# Reshaping a minibinder against a bacterial four-helix bundle protein

The starting design was a helical minibinder of 78 residues that laid its first two helices against a bacterial four-helix bundle protein.

Target sequence: MKYPLEDRCREFADRTIIYCRQLPTDVVTRELVRQLVRSAGSVAANYFEANESLSKKDFLFHLRIARKEAKESELWLYFLRPMEKNSSTNRELQKEANELLRIFTAIIKKSE

Starting binder sequence: MKERLKQIRDVLKRLMKHAKHLSDEGKERILKVLDAIEEKLEEWKKDGGEDDDDKKEIEDILAEVEAYKKKIRKALAQ

Predicted structure:
């Protein structure tokens, strides 16, 4: 059985990494990128773990982490905007992070 | 130099406005970003070539960063 949201989470992480490669290499940008890549990867990892869970408790535990990391990814992207020029990709990624946050919230609400 | 300082001030402003919405772990990560900002500002101060107004602005921003780091550490200690 395939979960379409897994592909979406994987794509979000991949697009985030591609975006980050385009950014300047100064020390401040590099630290912001480190934090963003960690949080974006954590969204996917925790959603995958939720889908592999054996109990409702473990499912919700991982899904709540995925939601938290989606919110943090949106904020790390927002913090990065001053360090770049004229990129619509950042805004698209912020929108996707927010959409993932809302999707996870709906799933959590239905499963609680 | 003015554009570089504007970039840093904008990042700092965004961090100061929104960091409270992060988890305790996220707040610890903000401290790492603040350390990076301090490192960059100290590098610019050492390189010379900037006028006295730029050096004063760098020192003012460094003081703001230190005050904010203390505020975050206090929040994490509760």
């Amino acid at each position: 059985m395939k979960y379409p949201l897994e592909d979406r989470c994987r794509e979000f992480a991949d697009r985030t990494i591609i975006y980050c490669r385009q950014l300047p290499t100064d020390v401040v940008t590099r630290e912001l990128v480190r934090q963003l890549v960690r949080s974006a990867g954590s969204v996917a990892a925790n959603y995958f773990e939720a889908n592999e869970s054996l109990s409702k408790k473990d499912f919700l535990f991982h899904l709540r982490i995925a939601r938290k990391e989606a919110k943090e990814s949106e904020l790390w992207l927002y913090f990065l905007r001053p360090m770049e020029k004229n990129s619509s990709t950042n805004r698209e990624l912020q929108k996707e992070a927010n959409e993932l946050l809302r999707i996870f919230t709906a799933i959590i609400k239905k499963s609680e | 130099m003015k554009e570089r300082l504007k970039q840093i001030r904008d990042v700092l402003k965004r961090l100061m406005k929104h960091a409270k919405h992060l988890s305790d772990e996220g707040k610890e990560r903000i401290l790492k970003v603040l350390d990076a900002i301090e490192e960059k500002l100290e590098e610019w101060k050492k390189d010379g070539g900037e006028d006295d107004d730029d050096k004063k602005e760098i020192e003012d921003i460094l003081a703001e960063v230190e005050a904010y780091k203390k505020k975050i550490r206090k929040a994490l200690a509760q």

Binder helix 1 ran along target Leu75, Tyr78, Phe79, Pro82 and Met83, and the following loop met target Glu72. Helix 2 covered target Trp76 and a stretch from Asp26 to Arg38.

All structures and outcomes here were computed by modelling the interface, and none was measured. Each variant was compared with the template, the best design up to that point. Residues belong to the binder unless marked as the target's.

## Arg14 to Glu, Leu22 to Phe and Arg29 to Tyr

This variant was predicted to bind more weakly than the starting design. Arg14 had hydrogen-bonded to the backbone of target Tyr78, Arg29 to target Gln35, and Leu22 had rested on target Glu72 and Leu75. Losing the arginines' bonds may have mattered, but the model could not place the variant reliably.

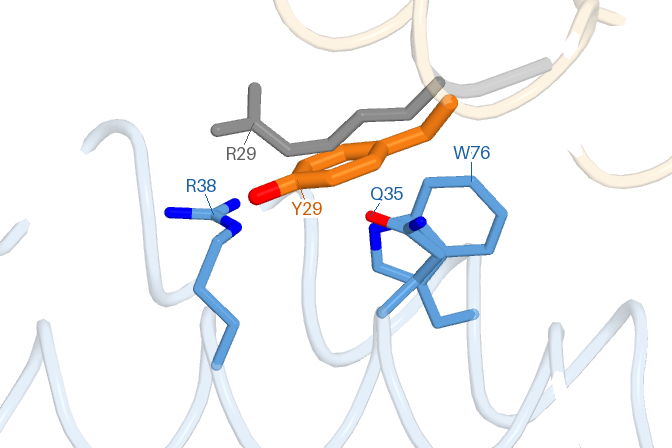
Arg29 to Tyr, overlaid on the earlier pose near target Gln35, Arg38 and Trp76, with the old side chain gray, the new one orange and target residues blue. Each close-up shows one of several predicted models, with close polar atoms joined by dashes; the text counts only contacts that most of the models share.

## Leu15 to Tyr, Ile30 to Leu and Glu39 to Tyr

Predicted affinity fell. Leu15 had lain against target Phe79 and Ile30 against target Trp76, while Glu39 only grazed target Val27. Differently shaped side chains may have fitted those rings poorly, though no dependable pose emerged to show it.

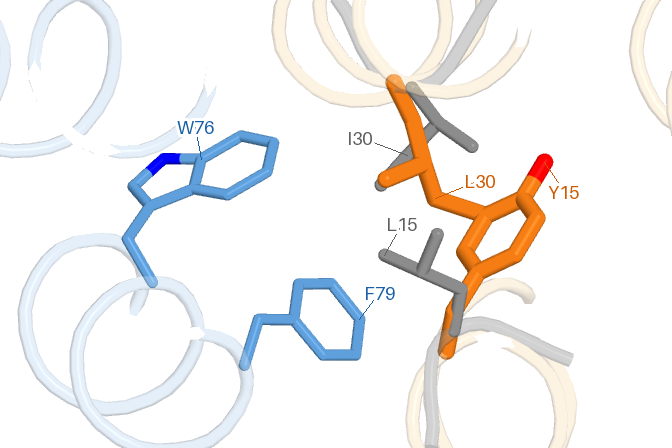
Leu15 to Tyr and Ile30 to Leu, with target Trp76 and Phe79.

## Asp10 to Met and Val33 to Lys

The pair underperformed in silico, and its placement was uncertain. Asp10 had touched target Pro82, and Val33 had nestled against target Leu32 and Trp76. Burying a charge among such nonpolar groups is usually costly, which made lysine a plausible culprit.

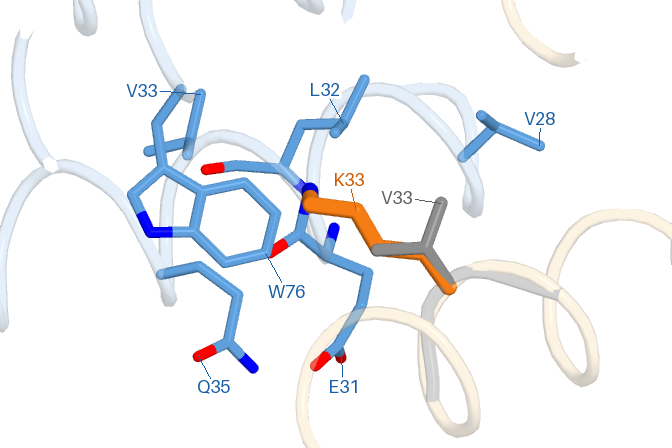
Val33 to Lys, overlaid on the earlier pose near target Leu32 and Trp76.

## Gln7 to Asn and Glu39 to Ala

Predicted affinity was lower. Gln7 had donated a hydrogen bond to the backbone of target Pro82, whereas Glu39 made little contact. Asparagine, one carbon shorter, might not have reached, but the structure was too uncertain to tell.

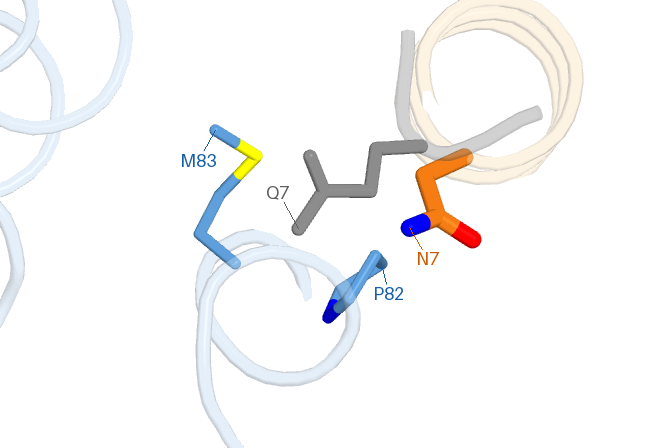
Gln7 to Asn, overlaid on the earlier pose near target Pro82 and Met83.

## Gly26 to Trp, Val33 to His and Glu39 to Ile

Together these changes were predicted to be harmful, and they gave no reliable pose. Gly26 had brushed target Glu72 and Trp76, perhaps leaving little room for tryptophan. Histidine, like lysine before it, brought polarity to Val33's nonpolar site.

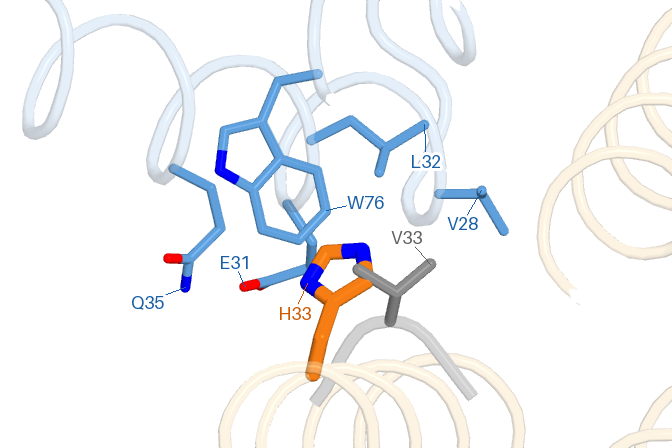
Val33 to His, with target Leu32, Gln35 and Trp76.

## Gln7 to Glu, Asp10 to Ser and Glu39 to Phe

This variant also underperformed in silico. Gln7 and Asp10 had both met target Pro82, and charged glutamate cannot donate a hydrogen bond as glutamine does. Without a trustworthy pose this remained an inference, and the starting design was still the template.

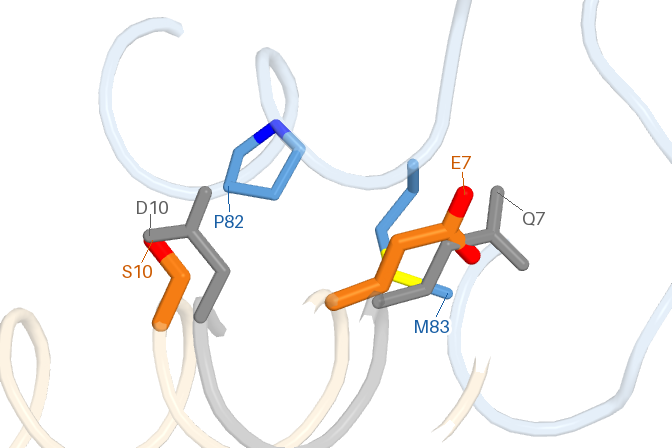
Gln7 to Glu and Asp10 to Ser, with target Pro82 and Met83.

## His21 to Tyr, Arg29 to Gln and Lys40 to Arg

Predicted affinity rose sharply, and this variant became the template. Arg29 had sat close to the like charge of target Arg38. Neutral Gln29 hydrogen-bonded to that arginine while keeping contact with target Gln35 and Trp76.

Arg40 stayed on target Val27 and Val28 but left Asp26, and Tyr21, like the histidine it replaced, hardly met the target. Relief of repulsion was one possible explanation, but none of the three changes was isolated.

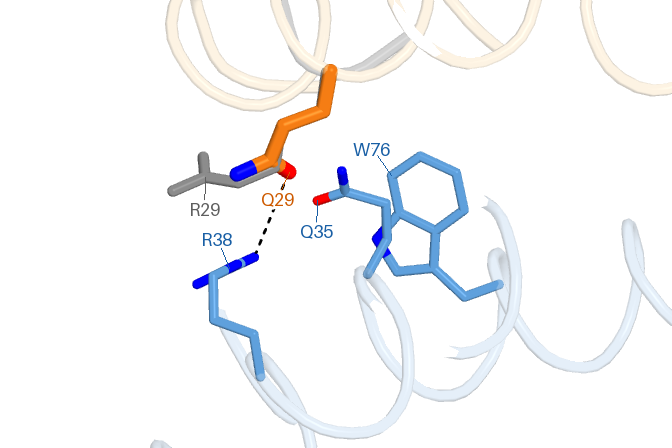
Arg29 to Gln, with target Gln35, Arg38 and Trp76.

## Ile30 to Arg and Glu39 to Met

The variant was predicted to bind much more weakly and could not be placed with confidence. In the template, Ile30 lightly touched target Trp76 and Glu39 skimmed target Val27. A long, charged arginine may have been hard to accommodate beside the tryptophan.

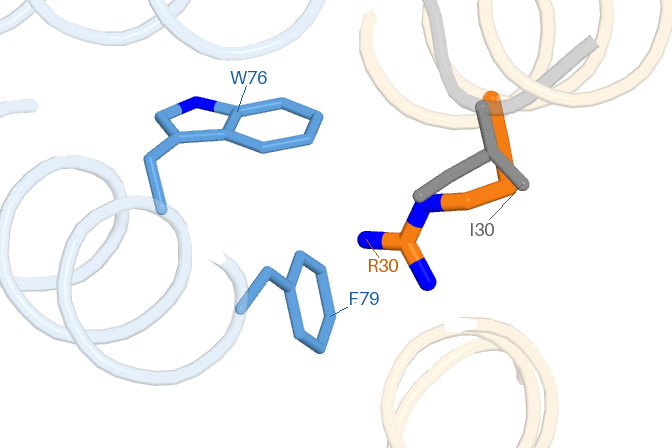
Ile30 to Arg, with target Trp76 and Phe79.

## Asp10 to Asn, Arg14 to Leu and Lys32 to Leu

Predicted affinity fell steeply, with no dependable pose. Asp10 had contacted target Pro82, and Lys32 target Glu31. Arg14 had spread over target Tyr78, Phe79 and Pro82, and leucine could not replace its hydrogen bond to the target backbone.

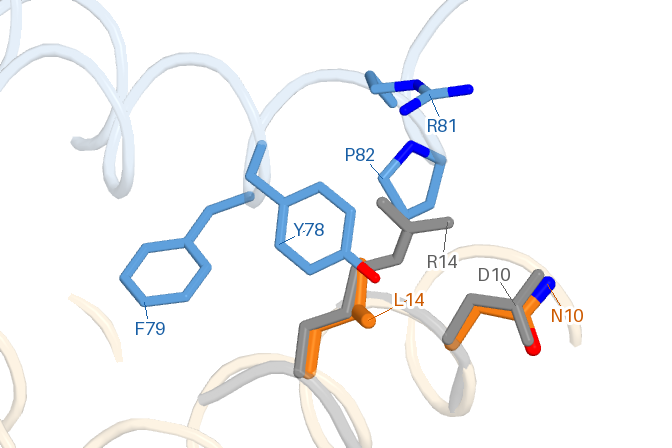
Arg14 to Leu and Asp10 to Asn, with target Tyr78, Phe79 and Pro82.

## Leu15 to Ile and His18 to Phe

This pair strongly outperformed the template in silico, and both changes were carried forward. Ile15 kept leucine's contact with target Phe79. Phe18 lay against target Tyr78 and Phe79, giving up histidine's contact with target Leu75.

Nearby, Leu22 gained target Trp76 and Ile30 gained target Phe79. A less polar ring and a reshaped neighbor probably suited this aromatic patch, although their shares could not be separated.

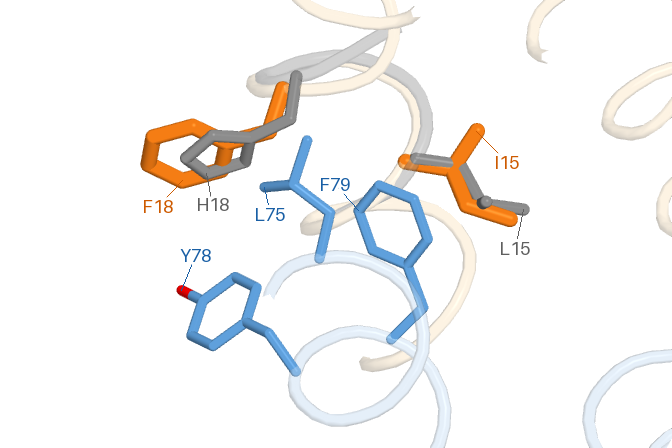
His18 to Phe and Leu15 to Ile, with target Leu75, Tyr78 and Phe79.

## Arg14 to Ala, Ile15 to Glu and Ala19 to Tyr

Predicted affinity was far lower, and the pose was unreliable. All three original residues had touched target Phe79, Ala19 only faintly. Alanine removed Arg14's hydrogen-bonding group and glutamate put a charge at a nonpolar contact, so either could have contributed.

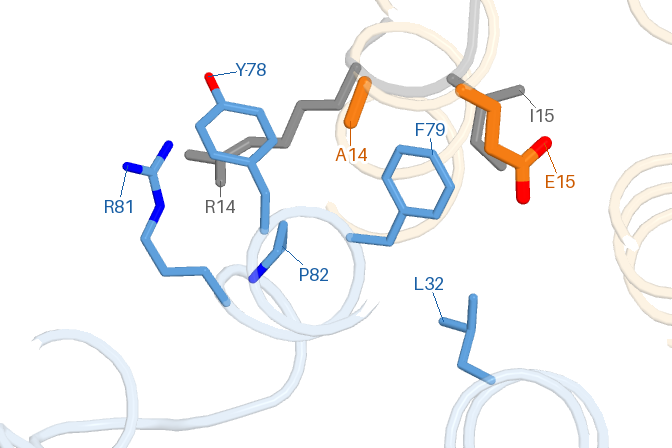
Arg14 to Ala and Ile15 to Glu, with target Tyr78, Phe79 and Pro82.

## Ala19 to Arg and Ala36 to Val

Predicted affinity was essentially unchanged, so the template stayed. Arg19 found no stable partner on the target. Val36 kept alanine's contacts with target Val27 and Val28 and added Glu31, which Lys32 lost. Leu22 traded target Trp76 for Phe79, while Glu25 formed a salt bridge with target Lys68 but approached the like charge of target Glu69. Gains and losses may have cancelled.

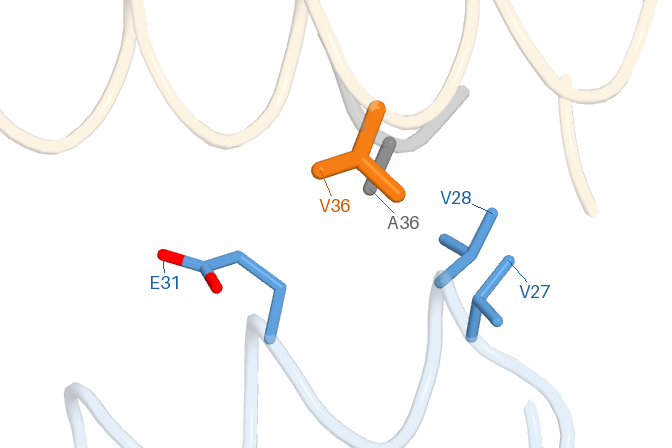
Ala36 to Val, with target Val27, Val28 and Glu31.

## Asp10 to His, Gly26 to Val and Ile37 to Phe

These changes were predicted to be very harmful. Asp10 had met target Pro82, Gly26 had skirted target Glu72 and Trp76, and Ile37 had rested on target Val28. Every replacement was larger, so crowding was plausible, but no reliable structure confirmed it.

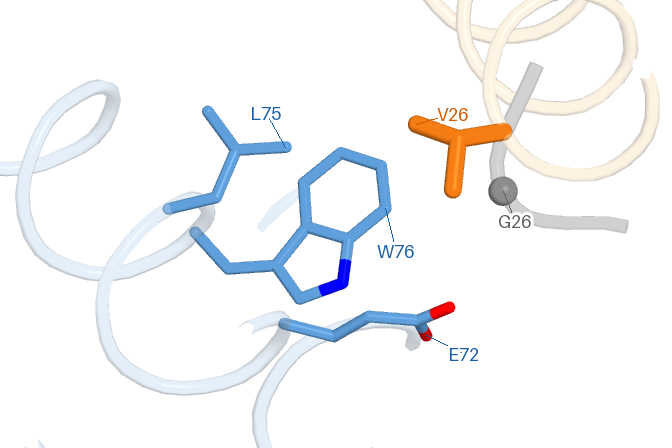
Gly26 to Val, with target Glu72, Leu75 and Trp76.

## Gln29 to Arg and Arg40 to Leu

The variant was predicted to bind more tightly and became the template. Arg29 again hydrogen-bonded to target Gln35 and lay against target Trp76 and Arg38, replacing glutamine's hydrogen bond to the latter with a close like charge. Leu40 covered target Val27 and Val28, as arginine had.

Leucine's nonpolar side chain may have suited those valines better, though it was not tested alone. The result also cautioned against crediting the earlier gain simply to removing Arg29's charge.

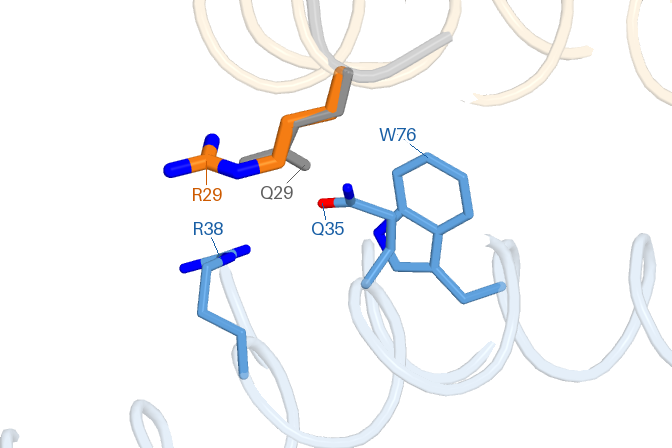
Gln29 to Arg, with target Gln35, Arg38 and Trp76.

## Arg14 to Leu, Phe18 to Trp and Ile30 to Arg

Predicted affinity dropped sharply. Leu14 kept arginine's packing partners but lost the hydrogen bond to target Tyr78. Trp18 added target Leu75, and Arg30 touched target Trp76 and Phe79 just as isoleucine had. The partners were thus largely preserved, suggesting that the missing bond or the charge beside the rings mattered more.

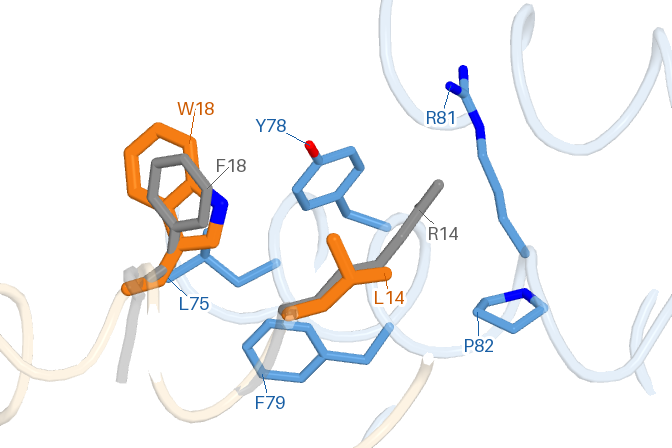
Arg14 to Leu and Phe18 to Trp, with target Leu75, Tyr78 and Phe79.

## Asp10 to Asn and Phe18 to Ile

This variant was predicted to bind more weakly. Asn10 still met target Pro82, but Ile18 exchanged target Phe79 for Leu75 while keeping Tyr78. Leu22 and Ser23 lost their hold on target Glu72, including Ser23's hydrogen bonds. A new salt bridge from Arg29 to target Glu72 and a contact from Gln7 to target Met83 apparently did not compensate.

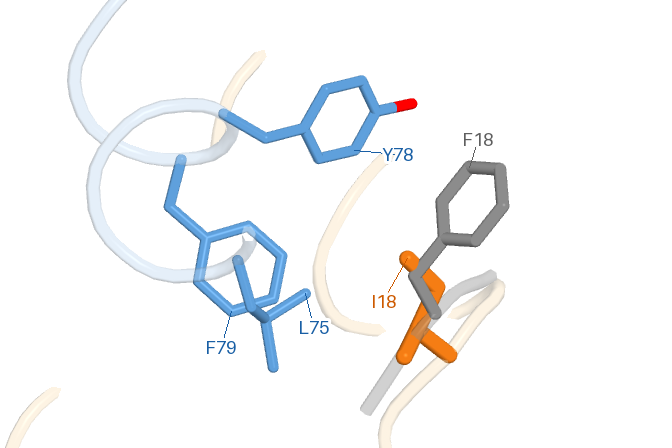
Phe18 to Ile, with target Leu75, Tyr78 and Phe79.

## Asp10 to Glu, Leu22 to Met and Asp53 to Glu

The changes were predicted to be harmless but brought no clear gain, and they were not kept. Glu10 stayed on target Pro82, and position 53, in helix 3, had no lasting target contact either way. Met22 added target Trp76 and Phe79 to leucine's partners, and Phe18 gained target Leu75. Here, broader contact did not raise predicted affinity.

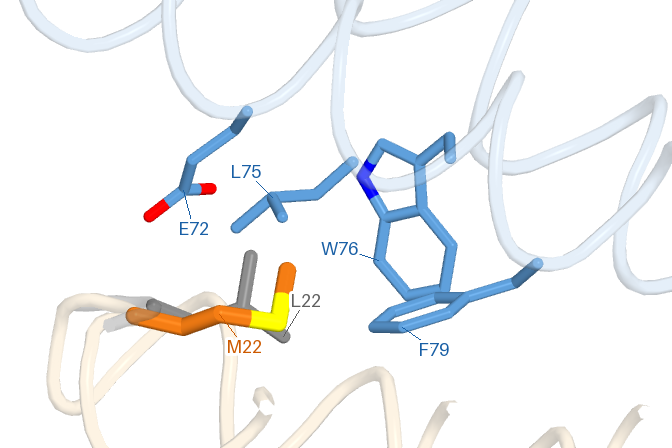
Leu22 to Met, with target Glu72, Leu75, Trp76 and Phe79.

## Glu3 to Asp, Arg14 to His and Ile30 to Lys

The variant underperformed by a wide margin in silico. His14 retained arginine's packing but not its bond to target Tyr78. Lys30 lost target Phe79 and barely reached target Trp76, and Asp3 lost a marginal contact with target Lys85. Although Phe18 gained target Leu75, Ile8 left target Met83 and Ser23 lost its backbone bond to target Glu72, suggesting a looser fit overall.

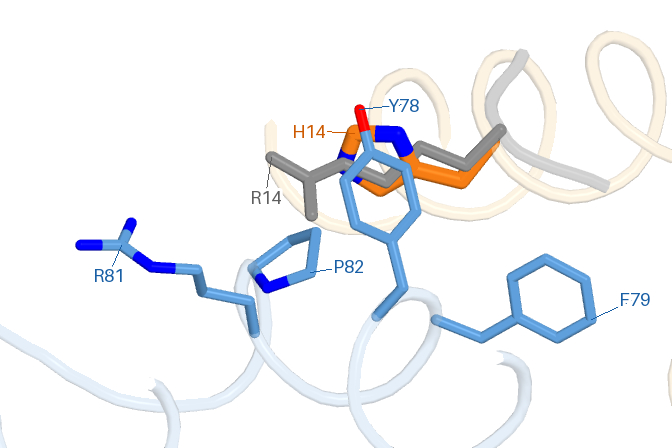
Arg14 to His, with target Tyr78, Phe79 and Pro82.

## Val11 to Tyr and Ile30 to Met

Predicted affinity fell. Met30 kept isoleucine's contacts with target Trp76 and Phe79. Tyr11, however, abandoned valine's place on target Pro82 and Met83 for target Val28 and Leu32, hydrogen-bonding to target Thr29. Ile8 and Asp10 also lost contacts, so the large ring may have unseated this end of helix 1.

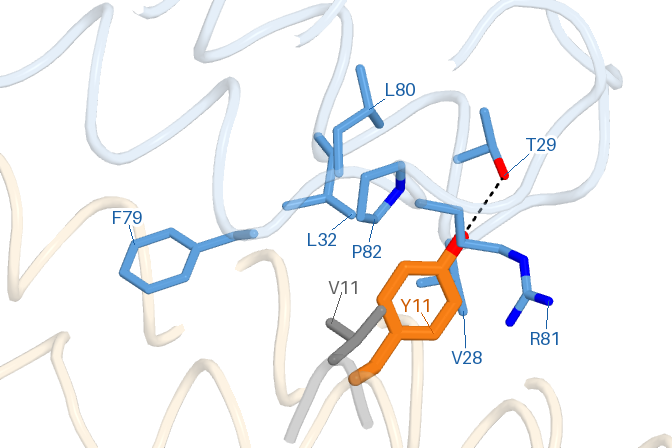
Val11 to Tyr, with target Val28, Thr29, Leu32 and Pro82.

## The final design

The best design overall came from the variant pairing Gln29 to Arg with Arg40 to Leu. It differed from the start by Leu15 to Ile, His18 to Phe, His21 to Tyr and Lys40 to Leu. Its interface was modelled with confidence, and its predicted affinity was far higher than the starting design's.

Final binder sequence: MKERLKQIRDVLKRIMKFAKYLSDEGKERILKVLDAIEELLEEWKKDGGEDDDDKKEIEDILAEVEAYKKKIRKALAQ

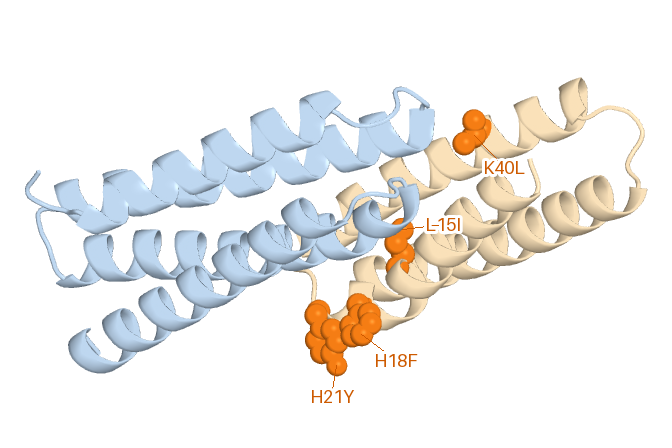
The final complex, with the target pale blue, the binder pale orange and side chains that differ from the start as orange spheres.

## What this target wants from a binder

Because changes always came in groups, preferences at single positions remained inferences. The predictions favored nonpolar cover for target Trp76, Tyr78 and Phe79, supplied by Ile15, Phe18, Ile30 and Val33, with leucine or methionine at position 22. They also favored Val11 on target Pro82 and Met83, and Ile37 and Leu40 around target Val28, with alanine or valine at position 36. Tyr21 accompanied a large gain that its slight contact did not explain.

Among polar contacts, the predictions favored keeping the hydrogen bonds from Gln7 and Arg14 to the target backbone and from Ser23 to target Glu72. Both arginine and glutamine at position 29 reached target Gln35 in improved designs.

They disfavored replacing Arg14 or Ile30, placing charges at positions 15, 30 or 33, and adding bulk at positions 11, 26 or 37.